The starting design was a nanobody set against a plasmid maintenance system killer protein from Thermotogota, covering a patch of strands and the loops beside them. All structures and binding outcomes described here were predicted by computation, and none was measured.

Target: METIFLNKHLEKLYKEAKKNKKYPLPKYLIDKYIEVVDFIKAADTIVAIRSRRSYKFEKLAGYNSRYSIRLNKKYRLEIEIEWIDNKHTIGIFGIDEISKHYE

Starting nanobody: EVQLVESGGGLVQPGGSLTLSCAASGFTSPITVSAWYRQAPGKKRELVAGVIGESYIVYMDSVKGRFTISRDNAKNSVYLQMNSLRAEDTAVYYCAAYSPSGRLPLYWGQGTLVTVSS

The two are predicted to dock like this:
């Protein structure tokens, strides 16, 4: 699916594959982030993403079209989706934030 | 300024054909999503057909086999060939496009009316 970076620091993190001032993350988490973005880019529809149970793809409450994908037990990737079909099966993904979460 | 201009709408008999055209201008990056939507009175706007990325093409079920979307990247133009038209195809048809520019929302044309009536 078509994917853009809404956050320049996340674009830099993706392209350079190493920590920076805004995202001083360990290598394994950076690798996971890159893996997730690559999977989104390769997916034709949301079905592939929803089928990855470890991703825990879910809509964030209180937002119109903001979603999360789990990176590990501490961190999630937050994305905005512009859905192009009424059934919400195809969208344009905006990579926006890596945030902490607690389980 | 980004513009999408639709043309080719009109009145046609059931079973007839129309070709819709959408010319794009003012984009600074290549268009990577091109789509046709339609909206009938009192209904939600719905995706009719789309070209996503280089080669992924999608159609709504009710138009499969009757409508064909095509894209001419050199002209920044997208077309919808509509065959075997039915009364249910009556709607305002909108062109939509996406180009990577650091923003997420689609660009929209103003629409062209298609009326299928005897």
């Amino acid at each position: 699916m078509e994917t853009i970076f809404l956050n320049k620091h996340l674009e830099k993190l993706y392209k350079e594959a190493k920590k920076n001032k805004k995202y001083p993350l360990p290598k394994y988490l950076i690798d996971k982030y890159i893996e997730v973005v690559d999977f989104i880019k390769a997916a034709d529809t949301i079905v592939a993403i929803r089928s990855r149970r470890s991703y825990k793809f879910e809509k964030l409450a209180g937002y119109n079209s903001r979603y999360s994908i789990r990176l590990n037990k501490k961190y999630r990737l937050e994305i905005e989706i512009e859905w192009i079909d009424n059934k919400h099966t195809i969208g344009i993904f905006g990579i926006d934030e890596i945030s902490k979460h607690y389980e | 300024e980004v513009q999408l201009v639709e043309s080719g709408g009109g009145l046609v008999q059931p079973g007839g054909s129309l070709t819709l055209s959408c010319a794009a201008s003012g984009f600074t990056s290549p268009i990577t999503v091109s789509a046709w939507y339609r909206q009938a009175p009192g209904k939600k706007r719905e995706l009719v057909a789309g070209v996503i990325g280089e080669s992924y093409i999608v159609y709504m079920d009710s138009v499969k086999g009757r409508f064909t979307i095509s894209r001419d990247n050199a002209k920044n133009s997208v077309y919808l060939q509509m065959n075997s038209l039915r009364a249910e195809d009556t709607a305002v048809y909108y062109c939509a496009a996406y180009s990577p520019s650091g923003r997420l929302p689609l660009y929209w044309g103003q629409g062209t009316l298609v009326t299928v009536s005897s």

Residues are numbered sequentially along each chain, not by an antibody scheme. In the binder's CDR3, Tyr98 and Leu104 lay across the target's strands, sharing Ile4 and Ile92. In CDR1, Thr32 hydrogen-bonded to target Glu2, with Val33 alongside. In CDR2, Ile52 and Val58 rested on target Ile90, and Tyr56 on target Asp44. The framework also took part: Tyr37 and the backbone of Arg45 hydrogen-bonded to the target loop spanning Ile84 to Asn86, and Leu47 leaned against it.

## Step 1: Ile52Leu and Tyr98Pro

Binder Ile52 touched target Ile90, while Tyr98 covered target Glu2, Ile4 and Ile92. Introducing leucine and proline gave a large decline in predicted binding, and the pair was dropped. The variant could not be placed reliably. Proline removes the aromatic ring and a backbone hydrogen-bond donor, so it may have distorted CDR3, although its effect was not isolated.

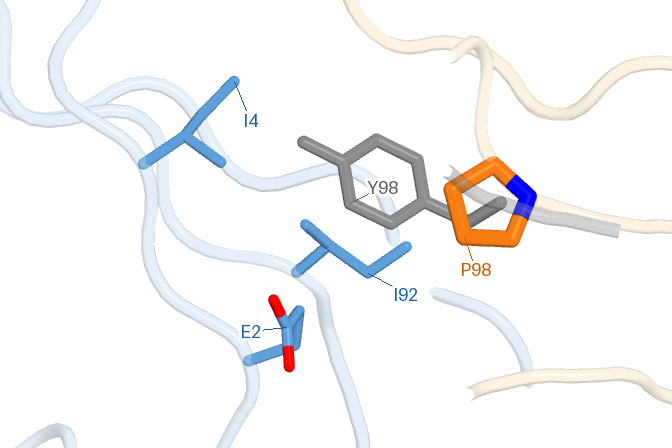
Tyr98Pro laid onto the earlier pose, with the old side chain gray, the new one orange, and target Glu2, Ile4 and Ile92 blue. The close-ups each come from a single predicted structure, whose polar contacts are dashed; the text goes by what most predictions agree on, which may be fewer bonds.

## Step 2: Tyr56Lys and Leu104His

Binder Tyr56 met target Asp44, and Leu104 sat among target Ile4, Glu80, Glu82 and Ile92. The substitutions seemed to diminish predicted affinity sharply and were discarded. No dependable pose emerged. Despite the nearby acids, polar side chains may have been poor replacements for nonpolar packing.

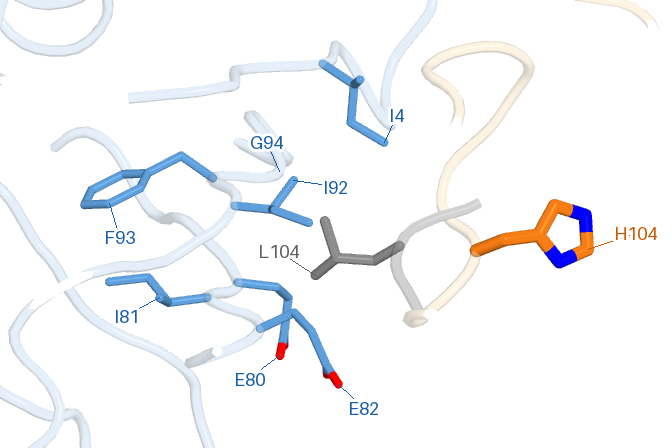
Leu104His laid onto the earlier pose, near target Ile4, Glu80, Glu82 and Ile92.

## Step 3: Tyr56Phe and Gly102Glu

Binder Tyr56 lay against target Asp44, whereas Gly102 only grazed target Ile4 and Leu6. In the prediction, the variant looked neither better nor worse than the working design, which was retained. Phe56 added target Ile90 to its contacts, and Glu102 stayed peripheral, also brushing target Lys8. Either both changes mattered little or they offset each other.

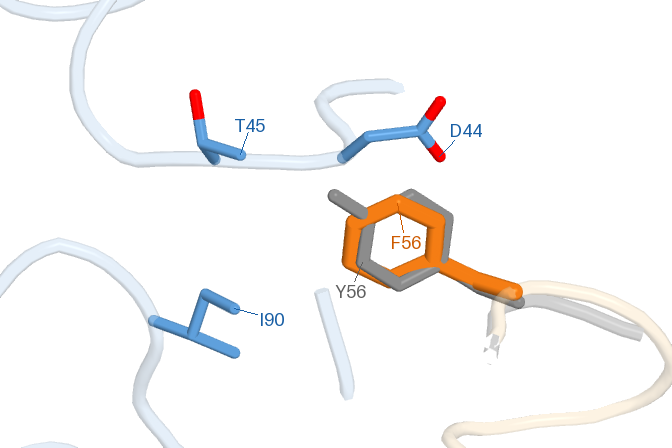
Tyr56Phe beside target Asp44, Thr45 and Ile90.

## Step 4: Thr32Phe and Gly102Leu

Binder Thr32 hydrogen-bonded to target Glu2, and Gly102 skimmed target Ile4 and Leu6. Had the binder taken on these substitutions, the expected result would have been a loss of binding. The variant's placement was uncertain. Phenylalanine cannot reproduce the threonine's side-chain hydrogen bond, but the leucine might also have contributed.

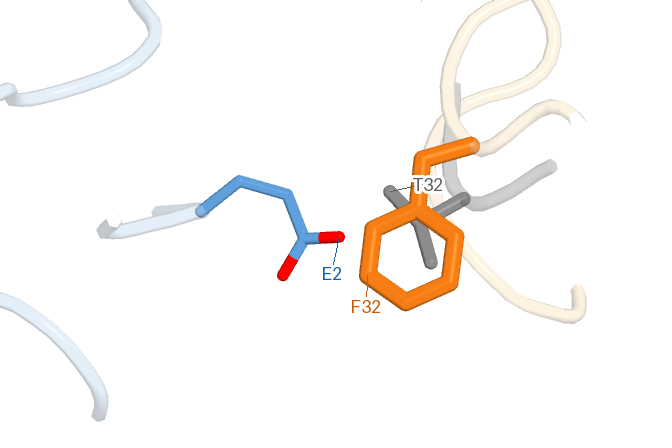
Thr32Phe beside target Glu2.

## Step 5: Thr32Tyr and Tyr98Met

Both binder residues touched target Glu2, and Tyr98 also reached target Ile4 and Ile92. Introducing the pair brought a steep decline in computed binding, so the starting design stood. There was no trustworthy pose to inspect. Crowding at position 32 and loss of the flat ring at 98 were both plausible causes.

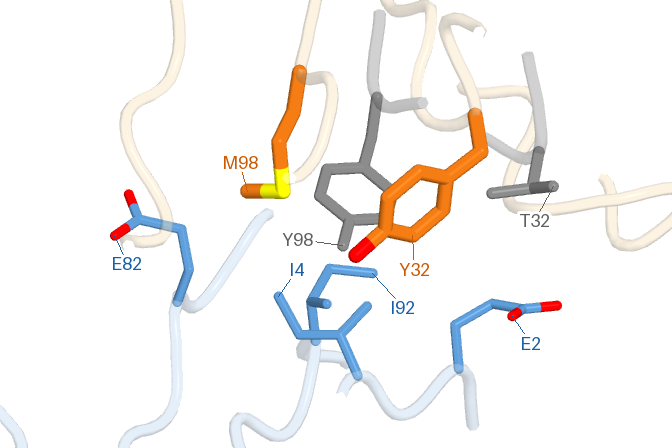
Tyr98Met and Thr32Tyr with target Glu2, Ile4, Glu82 and Ile92.

## Step 6: Tyr98Phe and Pro100Ala

Binder Tyr98 rested on target Glu2, Ile4 and Ile92, and Pro100 lightly touched the first two. The substitutions seemed to enhance predicted affinity, and both entered the working design. Phe98 kept the same partners, suggesting that the hydroxyl was dispensable. Ala100 grazed only target Ile4, while binder Leu106 gained contact with target Ile92. CDR3 may have settled more favorably, through either change or both.

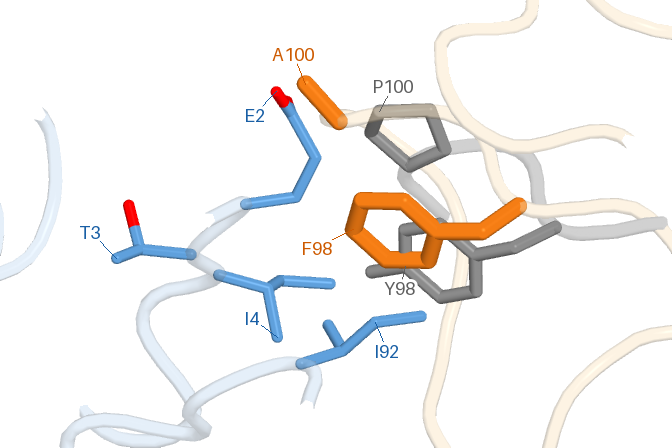
Tyr98Phe and Pro100Ala with target Glu2, Thr3, Ile4 and Ile92.

## Step 7: Phe98Trp and Gly102Ser

Binder Phe98 covered target Glu2, Ile4 and Ile92, while Gly102 scarcely reached target Ile4. The modelled variant looked like a better binder than the working design and replaced it. Both new residues kept their predecessors' partners. Binder Leu104 gained target Gly94, and binder Leu106 left target Ile92. The broader indole ring may have covered the isoleucines more fully, though a contribution from serine could not be excluded.

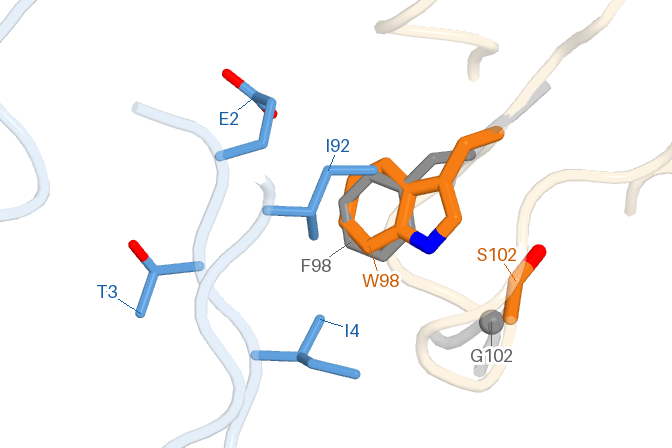
Phe98Trp and Gly102Ser with target Glu2, Thr3, Ile4 and Ile92.

## Step 8: Tyr56Phe and Pro105Ser

By now binder Tyr56 touched target Asp44, Thr45 and Ile90, and Pro105 brushed target Glu82. When the binder took on both substitutions, the result was an improvement in predicted binding, and they were carried forward. Phe56 kept the same neighbors, while Ser105 made no lasting contact. Binder Leu104 picked up target Glu82, but Val33 and Leu47 lost target Ile92 and Ile84, respectively. Since Tyr56Phe had been part of a neutral pair in step 3, relaxing the loop by removing proline was a possible explanation, but the backgrounds differed.

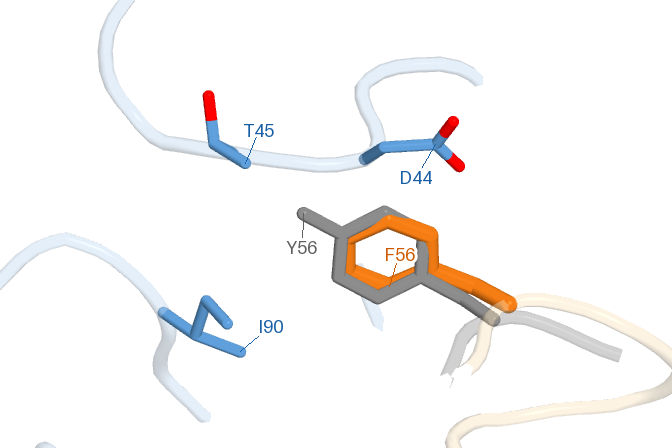
Tyr56Phe with target Asp44, Thr45 and Ile90.

## Step 9: Gly53Leu and Leu106Ser

Binder Gly53 lay at the edge of target Glu2, and Leu106 rested on target Ile84. Introducing leucine and serine produced a large decline in predicted binding, and neither was kept. Leu53 remained marginal, and Ser106 left target Ile84, merely grazing Glu82. Binder Trp98 exchanged target Glu2 for Glu82 and Ile84, while Ile52 and Phe56 lost target Ile90 and Thr45, respectively. Losing a nonpolar support, or the glycine's flexibility, may have shifted the interface.

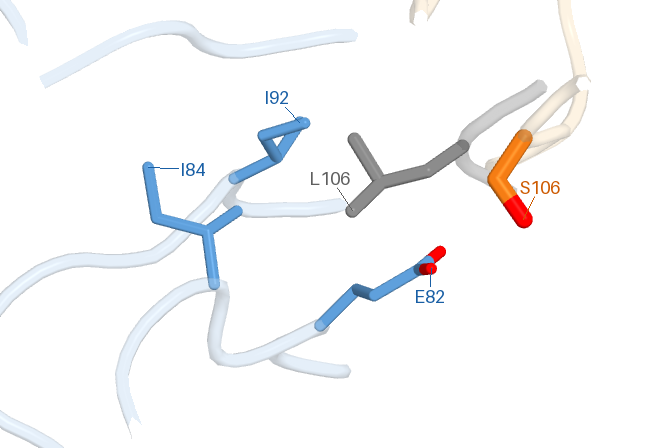
Leu106Ser with target Glu82, Ile84 and Ile92.

## Step 10: Leu104Tyr and Leu106Pro

Binder Leu104 was now nestled among target Ile4, Leu6, Glu80, Glu82, Ile92 and Gly94, with Leu106 on target Ile84. The substitutions seemed to diminish computed affinity greatly and were rejected. No convincing pose was found. Tyrosine may have suited the leucine's site poorly, and proline may have constrained the loop.

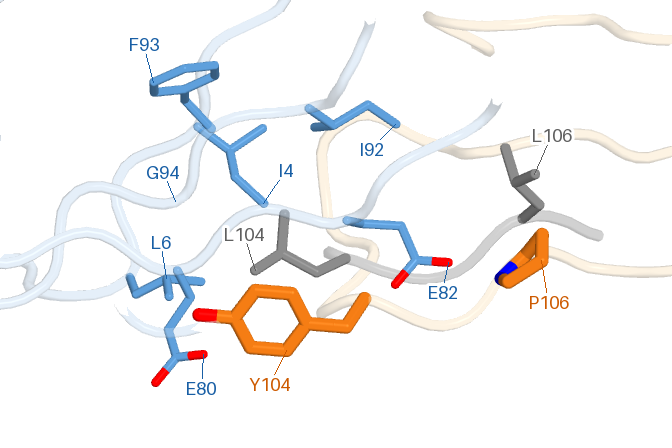
Leu104Tyr and Leu106Pro near target Ile4, Leu6, Glu80, Glu82 and Ile92.

## Step 11: Val58Ile and Leu106Val

Binder Val58 touched target Ile90, and Leu106 touched target Ile84. The variant looked like a far worse binder in the prediction, so the working design stood. Ile58 kept its partner, but Val106 had no stable contact. Binder Thr32 lost its hydrogen bond, and Tyr37 lost its packing against target Ile84, a residue that binder Trp98 now reached. The resemblance to step 9 suggested that position 106 needed length as well as nonpolar character.

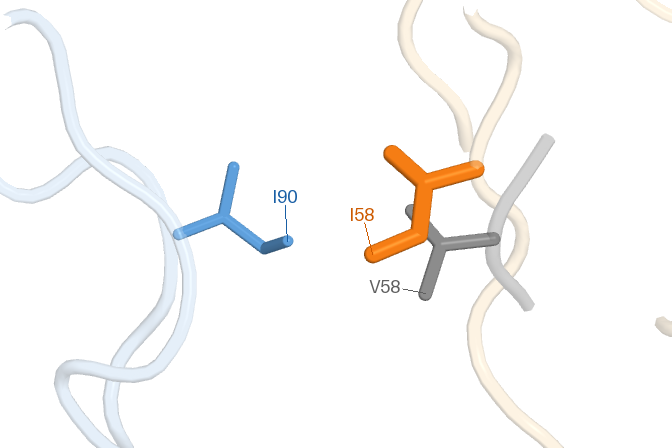
Val58Ile beside target Ile90.

## Step 12: Trp98Leu and Leu104Tyr

Binder Trp98 and Leu104 together covered the target strands around Ile4 and Ile92. Had the binder adopted this pair, the predicted result would have been a severe loss of binding. Leu98 held only target Ile92, giving up Glu2 and Ile4, while Tyr104 kept its predecessor's partners except target Gly94. A ring at 104 apparently could not make up for the one removed at 98.

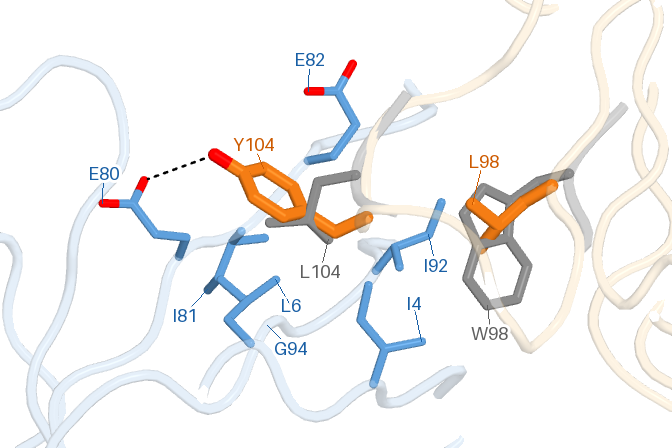
Leu104Tyr and Trp98Leu near target Ile4, Leu6, Glu80, Glu82 and Ile92.

## Step 13: Phe56Tyr and Leu104Met

Binder Phe56 met target Asp44, Thr45 and Ile90, and Leu104 occupied its site on the target strands. Introducing tyrosine and methionine gave no clear shift in predicted binding, and the working design was unchanged. Tyr56 retained only target Asp44, whereas Met104 kept all the leucine's partners and added target Ile81 and Phe93. The flexible, nonpolar methionine seemed to be accommodated, perhaps offsetting a loss at 56.

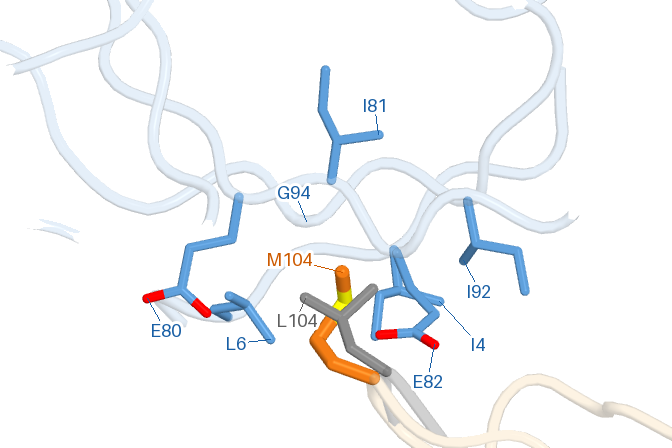
Leu104Met among target Ile4, Leu6, Glu80, Ile81, Glu82, Ile92 and Gly94.

## Step 14: Val33Asn and Ile52Asn

Binder Val33 lay against target Glu2, and Ile52 bridged target Ile84 and Ile90. The two asparagines seemed to diminish predicted affinity drastically and were not retained. The complex could not be modelled with confidence. Burying an amide against isoleucines costs hydrogen bonds to water without replacing them, which may explain part of the loss.

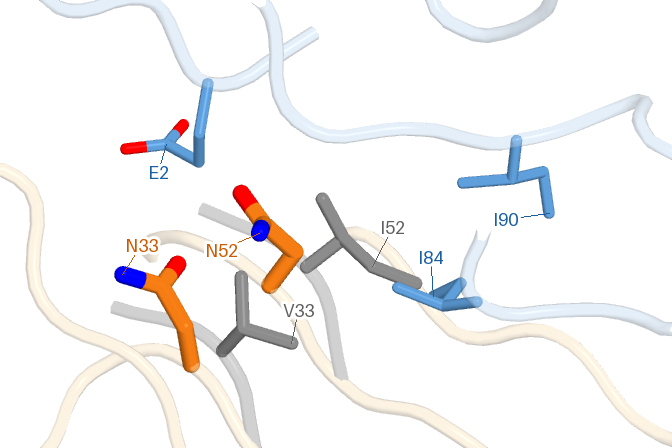
Ile52Asn and Val33Asn laid onto the earlier pose, with target Glu2, Ile84 and Ile90.

## Step 15: Gly53Tyr and Phe56Lys

Binder Gly53 grazed target Glu2, while Phe56 covered target Asp44, Thr45 and Ile90. The modelled variant looked like a much worse binder than the working design and was set aside. Tyr53 stayed peripheral, and Lys56 only brushed target Asp44 and Thr45. Binder Val33 lost target Glu2, although Leu47 gained contacts with target Ile84 and Asn86. As in step 2, a positive charge seemed a poor substitute for the ring, though lysine was never tested alone.

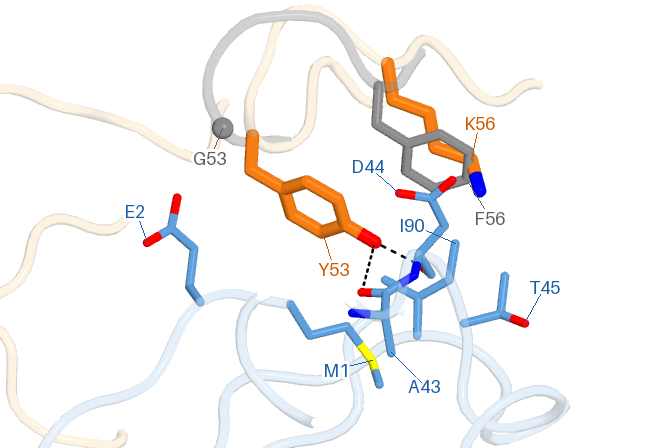
Phe56Lys and Gly53Tyr near target Glu2, Asp44, Thr45 and Ile90.

## Step 16: Thr32Asn and Leu104Phe

Binder Thr32 hydrogen-bonded to target Glu2, and Leu104 lay on the target strands, including Ile4. Had the binder accepted both substitutions, the expected result would have been weaker binding. Asn32 touched target Glu2 without the hydrogen bond, and Phe104 traded target Ile4 for Ile81. Either change could have outweighed the new contacts of binder Val33 and Leu47 with target Ile84.

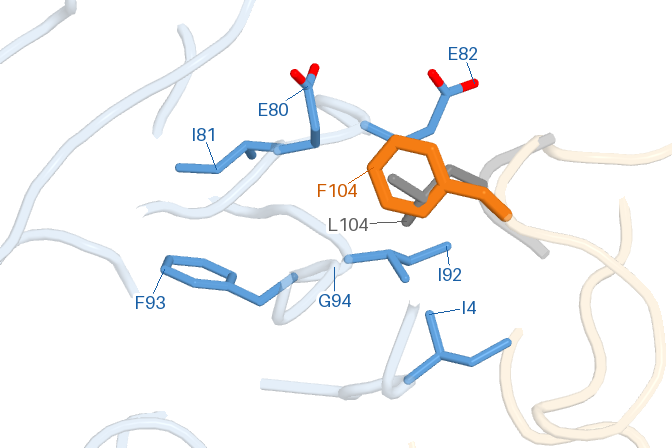
Leu104Phe near target Ile4, Glu80, Ile81, Glu82 and Ile92.

## The final design

The best design was the one reached in step 8, carrying Tyr56Phe, Tyr98Trp, Pro100Ala, Gly102Ser and Pro105Ser relative to the start. It was predicted to bind far better than the starting nanobody, with a confidently modelled interface.

Final nanobody: EVQLVESGGGLVQPGGSLTLSCAASGFTSPITVSAWYRQAPGKKRELVAGVIGESFIVYMDSVKGRFTISRDNAKNSVYLQMNSLRAEDTAVYYCAAWSASSRLSLYWGQGTLVTVSS

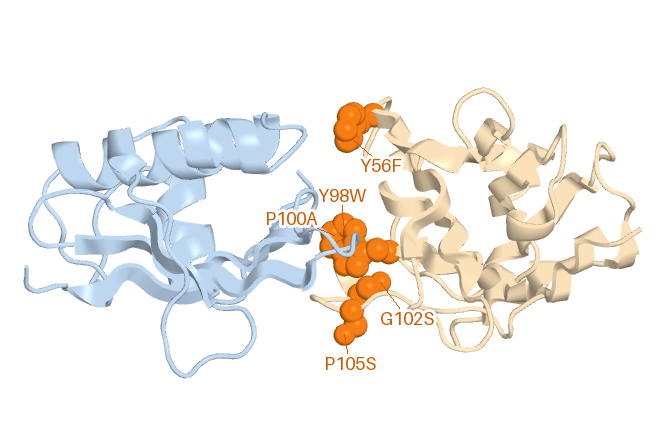
The whole final complex, with the target pale blue, the binder pale orange and the side chains that differ from the start as orange spheres.

Because substitutions always came in pairs, preferences at single positions remained inferences. Over target Ile4 and Ile92, the predictions favored a broad aromatic residue at binder position 98, with tryptophan in the best design, and leucine at 104, where methionine also appeared tolerable. Around target Ile84 and Ile90, they favored nonpolar side chains with enough reach, as supplied by binder Ile52, Val58 and Leu106, and an aromatic ring at 56 beside target Asp44. They also favored keeping the hydrogen bond from binder Thr32 to target Glu2, with Val33 alongside, and the best design preserved the framework's hold on the target loop through Tyr37, Arg45 and Leu47. Small residues suited the binder's peripheral positions 100, 102 and 105.

The changes to avoid, judging by the pairs predicted to bind worse, were removing the ring at binder position 98, placing a ring at 104, replacing Thr32 with larger residues or Leu106 with smaller ones, adding bulk at 53, and putting asparagine at 33 and 52 or lysine at 56. Although the site was rich in acidic residues, the predictions mainly favored well-fitted nonpolar packing on its isoleucines.